# Fitting a nanobody to the strands and loops of a Rieske domain

How does a binder grip a surface where greasy side chains sit among exposed backbone groups and a charged lysine? Covering the hydrophobic parts is usually favorable, but every polar group buried along with them loses its water and needs a new partner. That is the problem posed by this site on a Rieske domain-containing protein from Thermoplasmatales.

The target sequence is: MTWRKILGIKALENSGNHVSINLGDGKVVFITKQNGKLYGINGICSHLKCILGNVSEDGKHVICPCHNAKFELDTGKMVEPPFIAPQTPMEKYTLETYNLREEGNFIEIEE

The starting nanobody is: EVQLVESGGGVVQPGGSLRLSCAASGFTGSIFIMYWYRQAAGIERELIASIFYNGFAEYVDSVKGRFTISRDNSENTMYLQMNSLRAEDTGLYYCASYGFIGNIIRGGYIKYWGQGTLVTVSS

Here is the predicted structure of the unmutated complex.
């Protein structure tokens, strides 16, 4: 278990409290701070690999910009399918979530 | 400055083929993922294909088996080989990418668009 610095806290704030970070090795994490809580979720939409995304008005979901698939920030579960109806069940689109913390002036991801 | 420039569009008969190119310049580092969109008259732009810098590609169902996206990272150029063209493939084709600052990807919207190249499929 290790923690990796990935973003300055001010960089997140200056990006509207949400941003995607290229971690290398084909991994992207979407990061947002909502109501004082940090969320980290796979930043590559499971449908057609668009980079996530915008946070819903309720602060609880991330929306894929390409076909509007919607995912819970807490769990990664797809709660609204893309508007191009896929044949694959929604549960197969679940995105991995990550543990994040604030440490000093930085956000860290647990690897 | 970041630029995307499409080329290769033209008029072609149904069943014909075209190869589109998108030359990218002004990006710092590798372009993680690039996209082809198309826009028919009166319709919003639609994503049709994506390609990661390692060559892994995805397609919408309407073009699978007929279109092939590829890229040449040494030339910062992306291609779309379009085969078995149909009248409904007519439209303006755009290449697109997200904005990057170091490892930060400005997801949520496509920042960079080309001006588009016109493909007309008609008898």
């Amino acid at each position: 278990m290790t923690w990796r610095k990935i973003l300055g806290i001010k960089a997140l704030e200056n990006s509207g409290n949400h941003v995607s970070i290229n971690l290398g090795d084909g991994k992207v994490v979407f990061i947002t701070k909502q109501n004082g809580k940090l969320y980290g979720i796979n930043g590559i939409c499971s449908h057609l690999k668009c980079i996530l995304g915008n946070v819903s008005e309720d602060g609880k979901h991330v929306i894929c910009p390409c076909h509007n698939a919607k995912f819970e920030l807490d769990t990664g579960k797809m709660v609204e399918p893309p508007f191009i109806a896929p044949q694959t069940p929604m549960e197969k689109y679940t995105l991995e979530t990550y543990n994040l913390r604030e440490e000093g002036n930085f956000i860290e991801i647990e690897e | 400055e970041v630029q995307l420039v499409e080329s290769g569009g033209g008029v072609v008969q149904p069943g014909g083929s075209l190869r589109l190119s998108c030359a990218a310049s002004g990006f710092t580092g590798s372009i993680f993922i690039m996209y082809w969109y198309r826009q028919a008259a009166g319709i919003e732009r639609e994503l049709i294909a994506s390609i990661f810098y390692n060559g892994f590609a995805e397609y919408v169902d309407s073009v699978k088996g007929r279109f092939t996206i590829s890229r040449d990272n040494s030339e910062n150029t992306m291609y779309l080989q379009m085969n078995s063209l149909r009248a409904e493939d007519t439209g303006l084709y755009y290449c697109a990418s997200y904005g990057f600052i170091g490892n930060i990807i400005r997801g949520g919207y496509i920042k960079y668009w080309g001006q588009g190249t016109l493909v007309t499929v008609s008898s």

The nanobody's three binding loops, CDR1, CDR2 and CDR3, all meet a target loop running from I44 to I51, and CDR3 also lies along the target strand from V19 to N22. All the structures here are generated by a model, and the effects on binding are predicted from them rather than measured. Each mutant is built on and compared with the reference, meaning the best design so far.

## CDR1 and CDR2 against the target loop

S50→F replaces a CDR2 serine that hydrogen-bonds to the backbone of target L48. The predicted interaction between the target and this mutant suffers. The model cannot place the binder with confidence, so there are no new contacts to read. A phenyl ring cannot make the serine's hydrogen bond, and it may also be too bulky this close to the target backbone.

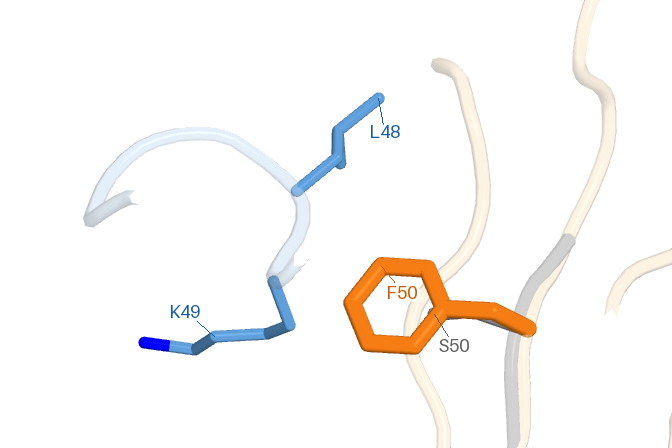
S50→F overlaid on the reference pose near target L48 and K49, with the old side chain gray, the new one orange and target residues blue. Here and below, any dashes link polar atoms that lie close in one sampled model; the description keeps to bonds found in a majority of the models.

F32→S/Y35→I changes CDR1, where F32 rests on target V28, I44 and I51, and Y35 touches target C50 while hydrogen-bonding to the backbone of target K49. The pair seems to diminish predicted affinity sharply. No reliable pose emerges. Lost hydrophobic cover, a lost hydrogen bond or both could be responsible.

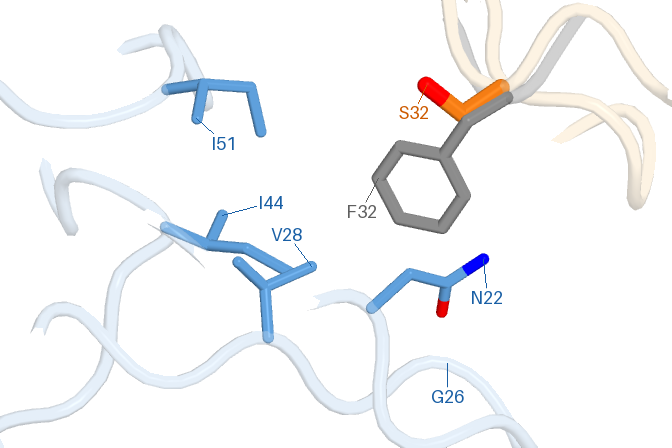
F32→S overlaid on the reference pose, with target N22, G26, V28, I44 and I51.

## CDR3 and the target's exposed backbone

G107→F puts a ring on a CDR3 glycine that only grazes target I51, L52 and G53. In this model, it appears to leave the binder far worse at binding the target. The complex has no dependable geometry, but light contact need not mean spare room: glycine may be what lets the loop pass so close.

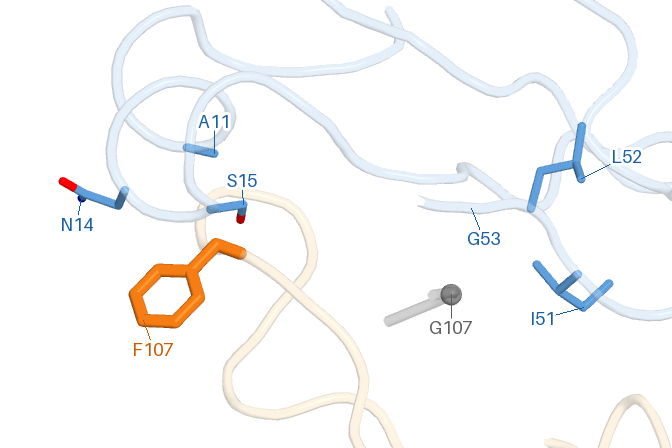
G107→F overlaid on the reference pose, with target A11, N14, S15, I51, L52 and G53.

Next door, G108→Y alters a glycine whose backbone hydrogen-bonds to target N54. In this mutant, the modelled interaction is weakened, and the binder's placement is uncertain. Glycine can adopt backbone angles that other residues resist, so tyrosine may distort the loop or simply crowd it.

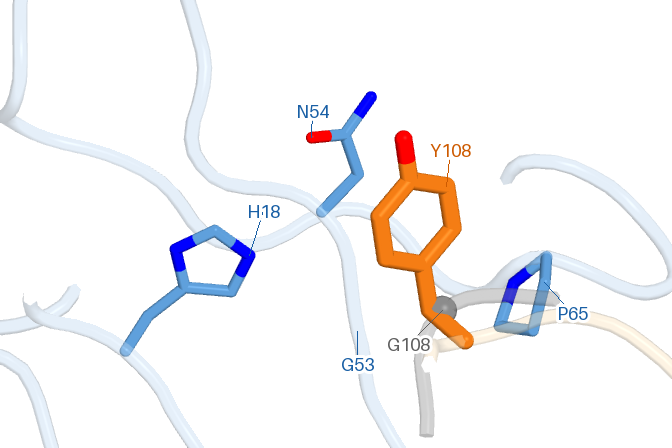
G108→Y beside target H18, G53, N54 and P65.

Y98→R/I104→L changes two CDR3 residues. Y98 lies against target I51 and hydrogen-bonds to its backbone, while I104 sits on target L7, V19 and I21. Set against the reference, this mutant is predicted to be a much weaker binder, with no convincing pose. A charge beside target I51 is a plausible cause, though leucine's different branching could also spoil the fit.

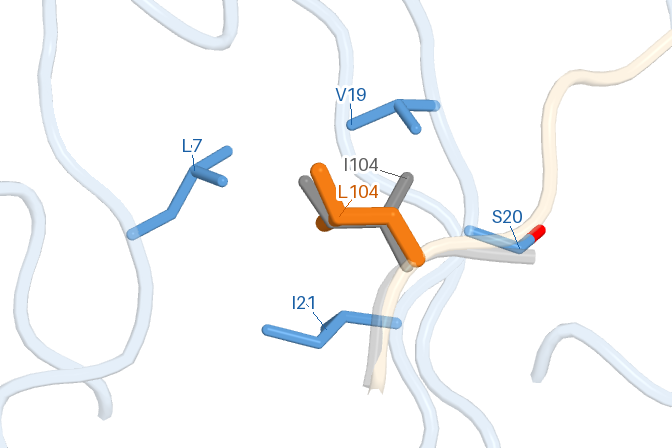
I104→L with target L7, V19, S20 and I21.

I33→D/I104→Y changes that same CDR3 isoleucine along with one in CDR1 that contacts target K49 and I51. The computed interaction with the target suffers badly, and the model settles on no clear arrangement. Aspartate may be costly to bury and tyrosine may be too large for the patch, but their effects cannot be separated.

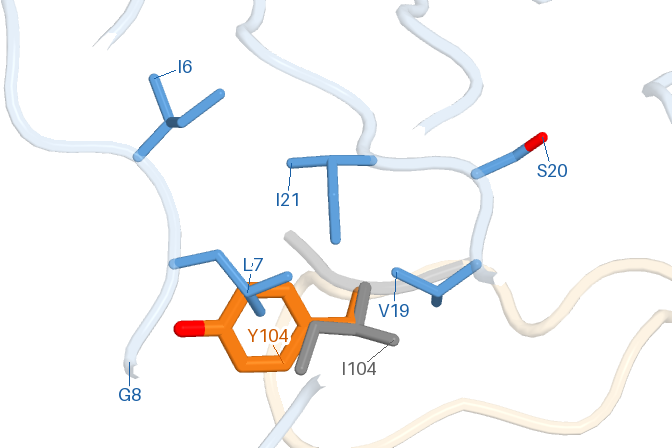
I104→Y among target I6, L7, G8, V19, S20 and I21.

Y35→F removes only a hydroxyl, the group through which this CDR1 residue bonds to the backbone of target K49 as it leans on target C50. The substitution seems to diminish predicted affinity greatly. There is no trustworthy pose to inspect, but such a small change points to the hydrogen bond. A covered backbone group left without a partner is probably expensive.

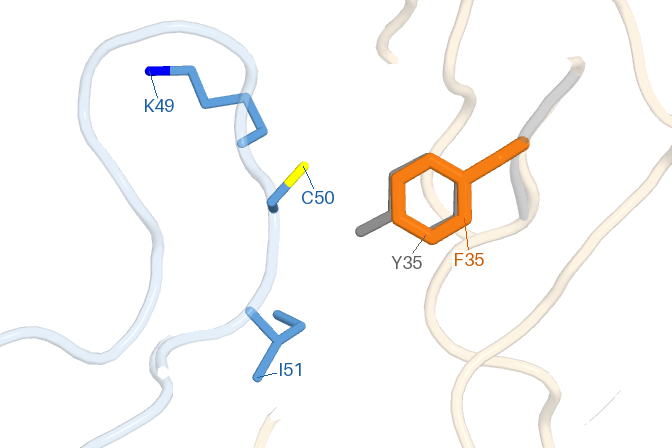
Y35→F overlaid on the reference pose, with target K49, C50 and I51.

N103→H changes a CDR3 residue that touches target N22 and pairs with it backbone to backbone. In this model, the binder appears no better or worse at binding the target. Histidine keeps both contacts and adds a hydrogen bond to the same residue's backbone. The main-chain pairing probably matters more than the side chain, and N103 stays.

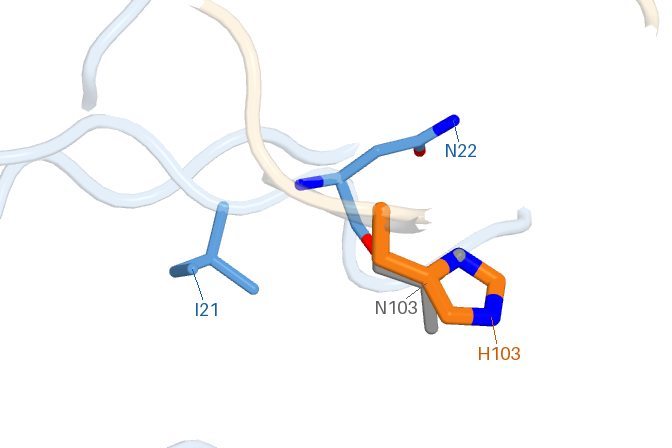
N103→H beside target I21 and N22.

G108→N puts a modest polar side chain on the glycine that bonds to target N54. In this mutant, the predicted interaction is weakened, and the binder finds no well-defined position. Since asparagine and tyrosine both cost something, having a side chain here at all may be the difficulty.

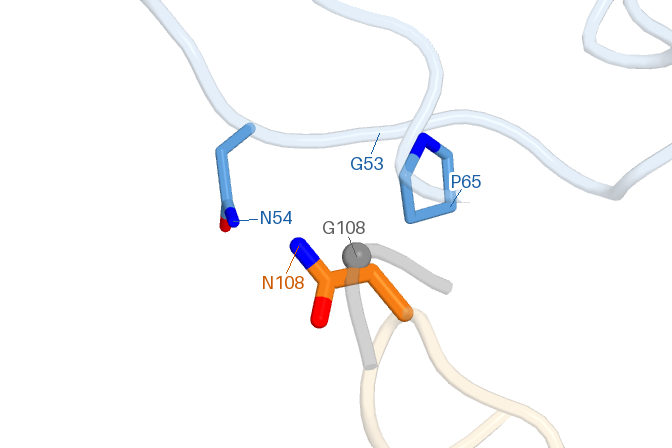
G108→N near target G53, N54 and P65.

G107→M places a flexible side chain where glycine skims target I51, L52 and G53. Compared with the reference, this mutant is expected to be a far weaker binder. Its contacts cannot be assigned reliably. Methionine fares as phenylalanine does, which suggests that flexibility cannot make up for a lack of space.

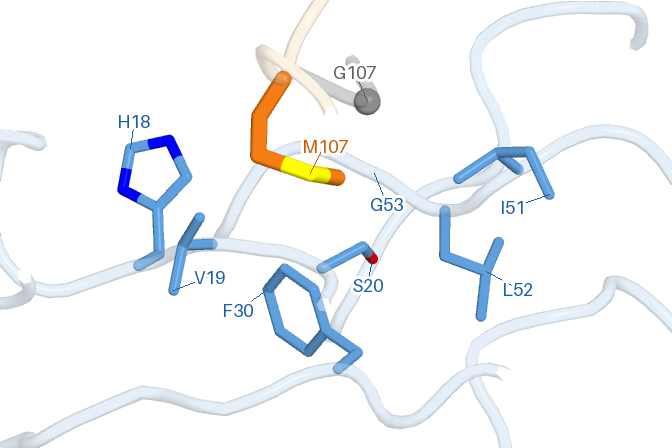
G107→M with target H18, V19, S20, F30, I51, L52 and G53.

G107→D/Y109→L gives that glycine a short acidic side chain and replaces a CDR3 tyrosine that brushes target P65. The modelled interaction suffers, again without a secure pose. This fits a need for glycine at binder position 107, although Y109→L may contribute.

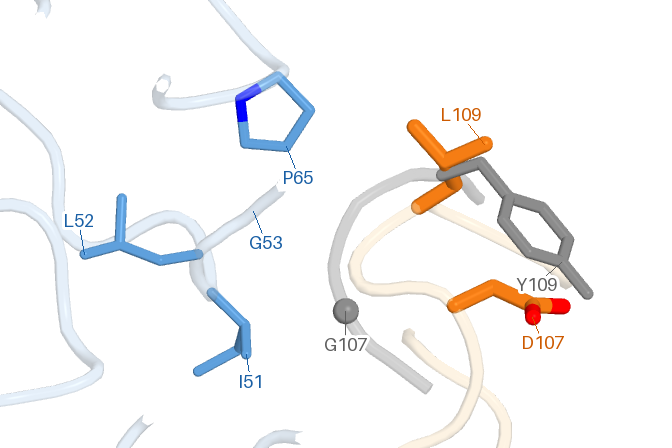
G107→D/Y109→L near target I51, L52, G53 and P65.

## From the rim to the surface around target I44

R106→L replaces a CDR3 arginine that has no lasting contact with the target. It seems to enhance predicted affinity, and this mutant replaces the starting design as the reference. Leucine makes no consistent contact either, so the contacts do not explain the gain.

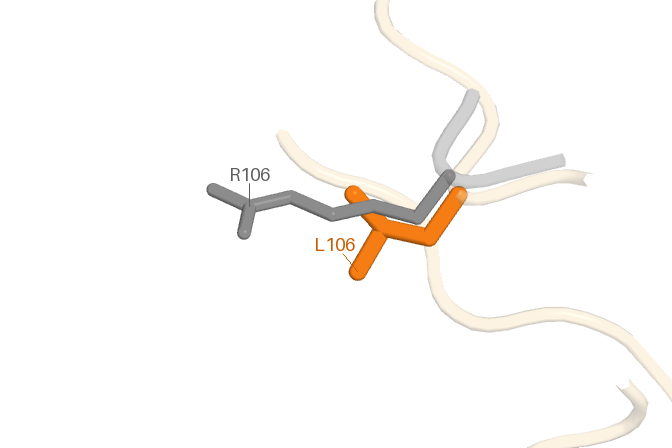
R106→L, with no target residue close enough to be drawn.

F52→L trims a CDR2 side chain that presses on target I44 and K49. In this model, it appears to leave the binder better at binding the target, and it is carried forward. Leucine has no persistent contact of its own, but the binder's neighboring Y53 now meets target G26 and hydrogen-bonds to its backbone. Removing the ring may let CDR2 settle differently.

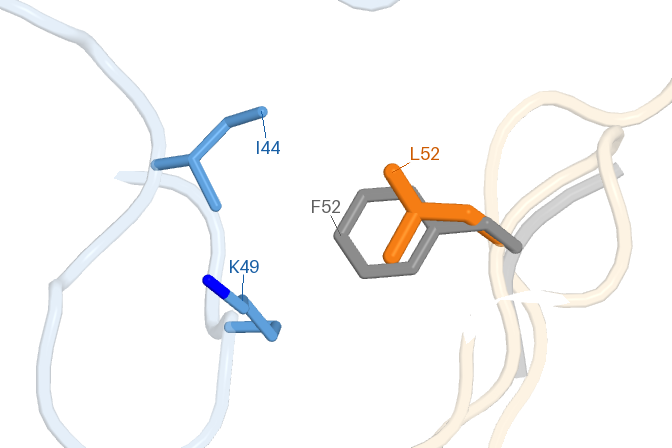
F52→L with target I44 and K49.

E58→H/G107→N changes a CDR2 glutamate lying against target K49, plus the CDR3 glycine near target I51, L52 and G53. In this mutant, the computed interaction is weakened. Histidine still contacts target K49, and asparagine just reaches target G53. Binder V60 gains contact with target L48, but binder F32 and I33 both lose target I51, and binder Y53 loses its hydrogen bond. A side chain at 107 may push the binder out of position, though histidine could share the blame.

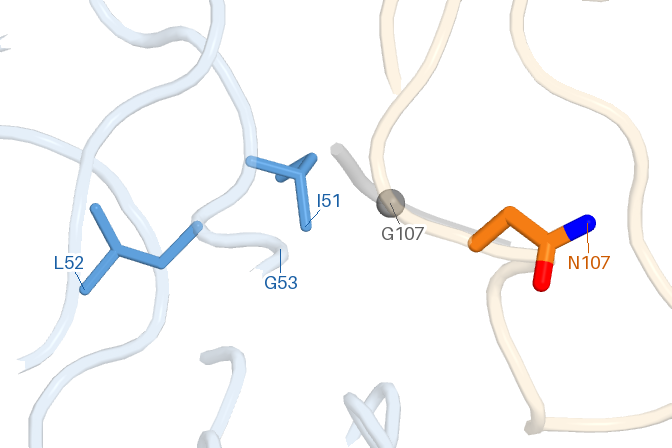
G107→N beside target I51, L52 and G53.

F32→L/I33→L reshapes CDR1. In the current reference, F32 covers target N22, G26, V28, I44 and I51, while I33 touches target K49 and I51. The mutant is predicted to be a stronger binder and becomes the reference.

L32 only brushes the target, but L33 keeps the isoleucine's contacts and adds target I44. Binder Y35, L52 and Y53 gain contacts with target K49, G26 and D25 respectively, while binder G108 loses a backbone hydrogen bond to target I51. The leucines together may let CDR1 and CDR2 sit more snugly.

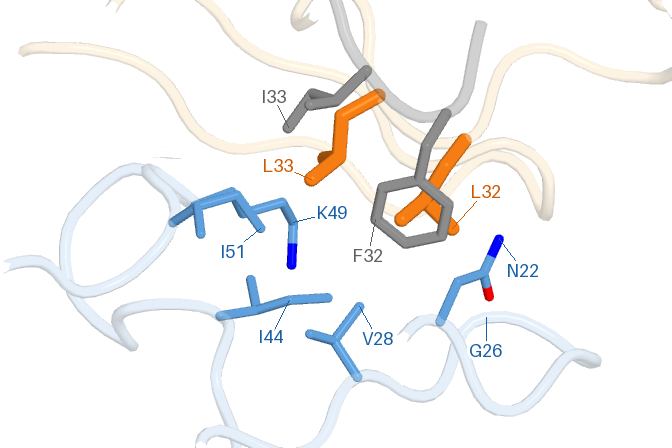
F32→L/I33→L with target N22, G26, V28, I44, K49 and I51.

## Around target L48 and K49

E58→Q/Y98→M neutralizes the glutamate, now resting on target L48 and K49, and replaces the tyrosine bonded to the backbone of target I51. The predicted interaction suffers heavily. Glutamine adds hydrogen bonds to the backbone of target S46 and L48. Methionine still touches target I51 but lacks the hydrogen bond, and binder Y53 slips off target G26. Both mutants lacking Y98 fare very poorly, which suggests that its bond matters, although neither isolates it.

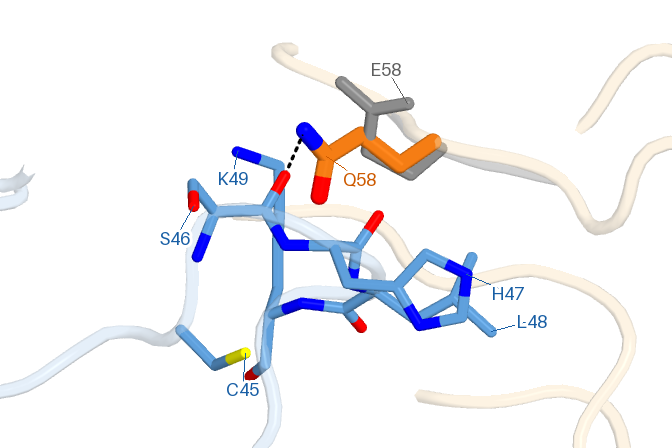
E58→Q with target C45, S46, H47, L48 and K49.

E58→D/Y59→L shortens the same glutamate and replaces an adjacent tyrosine in light contact with target L48. The pair seems to enhance modelled affinity, and both substitutions join the reference. Aspartate stays against target L48 and K49 and forms a salt bridge with the lysine, while L59 remains peripheral. The shorter acid may position its charge better, but the gain belongs to the pair.

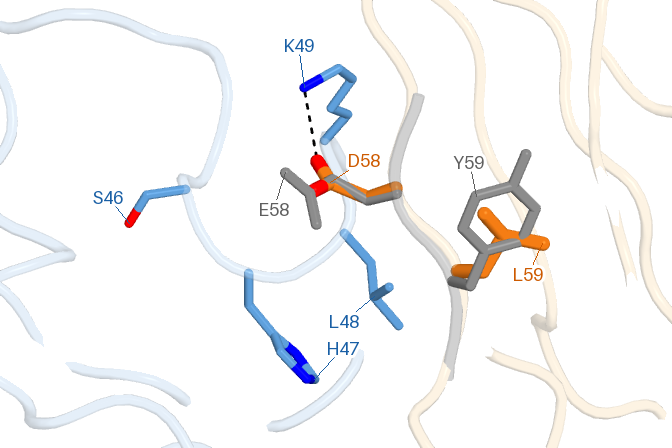
E58→D/Y59→L beside target S46, H47, L48 and K49.

F56→Y adds a hydroxyl to a CDR2 ring that scarcely reaches target K49. In this model, it appears to leave binding no better or worse, so F56 stays. Tyrosine makes the same glancing contact, and its hydroxyl probably faces water.

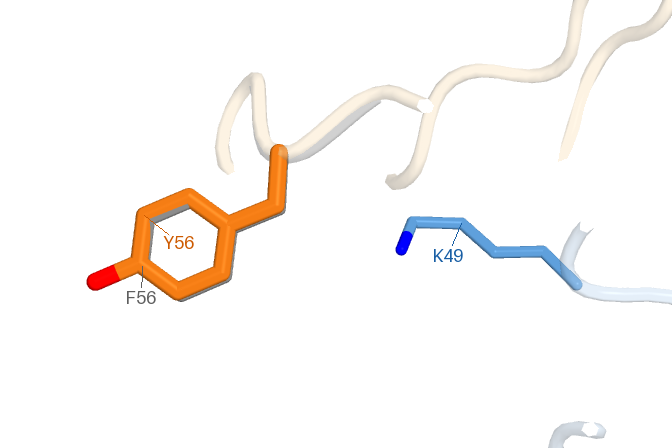
F56→Y near target K49.

L52→I/D58→E changes the branching of a leucine that touches target G26 and K49, and lengthens the acid paired with that lysine. In this mutant, the predicted interaction is preserved, and the reference is unchanged. Isoleucine adds contact with target I44, but the salt bridge disappears, binder L33 loses target I44 and K49, and binder S50 loses target K49. The changes may offset one another, and the salt bridge seems dispensable in this setting.

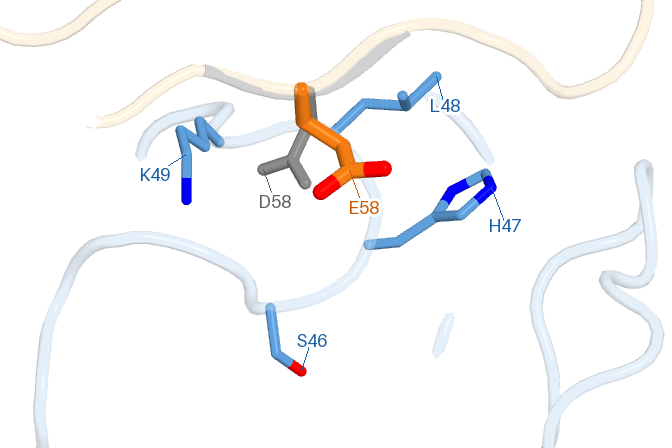
D58→E with target S46, H47, L48 and K49.

## What this target wants from a binder

The best design carries F32→L/I33→L/F52→L/E58→D/Y59→L/R106→L. It is predicted to bind far better than the starting nanobody, and its interface is modelled with confidence.

Its sequence is: EVQLVESGGGVVQPGGSLRLSCAASGFTGSILLMYWYRQAAGIERELIASILYNGFADLVDSVKGRFTISRDNSENTMYLQMNSLRAEDTGLYYCASYGFIGNIILGGYIKYWGQGTLVTVSS

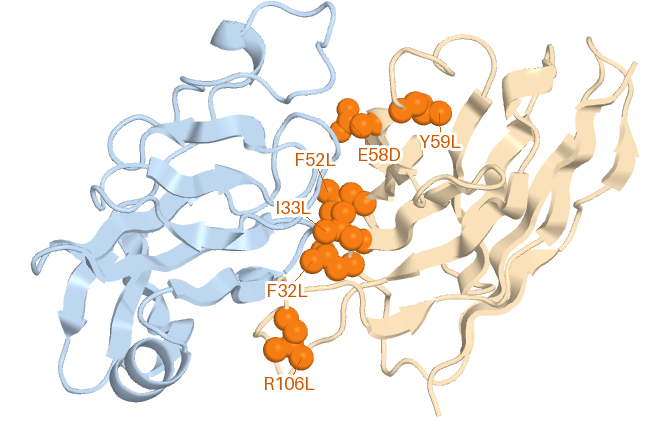
The whole final complex, with the target pale blue, the binder pale orange and side chains that differ from the start as orange spheres.

The predictions favor a binder that satisfies the target's exposed backbone. Hydroxyl-bearing Y35, S50 and Y98 bond to the main chain of target K49, L48 and I51 respectively, with the cleanest evidence for Y35. In CDR3, N103 and I105 pair backbone to backbone with target N22 and S20, and position 103 also accepts histidine.

Around those bonds, the predictions favor medium-sized aliphatic side chains: leucines together at binder positions 32 and 33, and leucine over phenylalanine at 52. The best design retains I104 on target L7, V19 and I21, I105 on target V28 and I51, and the untested framework residues L47 and V60 on target L48. An acid at binder position 58 appears to suit target K49, position 56 takes phenylalanine or tyrosine, and leucine is preferred to arginine at 106 for no evident reason.

The changes to avoid, by these predictions, are removing the backbone-binding hydroxyls, adding side chains at binder G107 or G108 and, more tentatively, putting polar or charged residues where CDR1 covers target I44 and I51.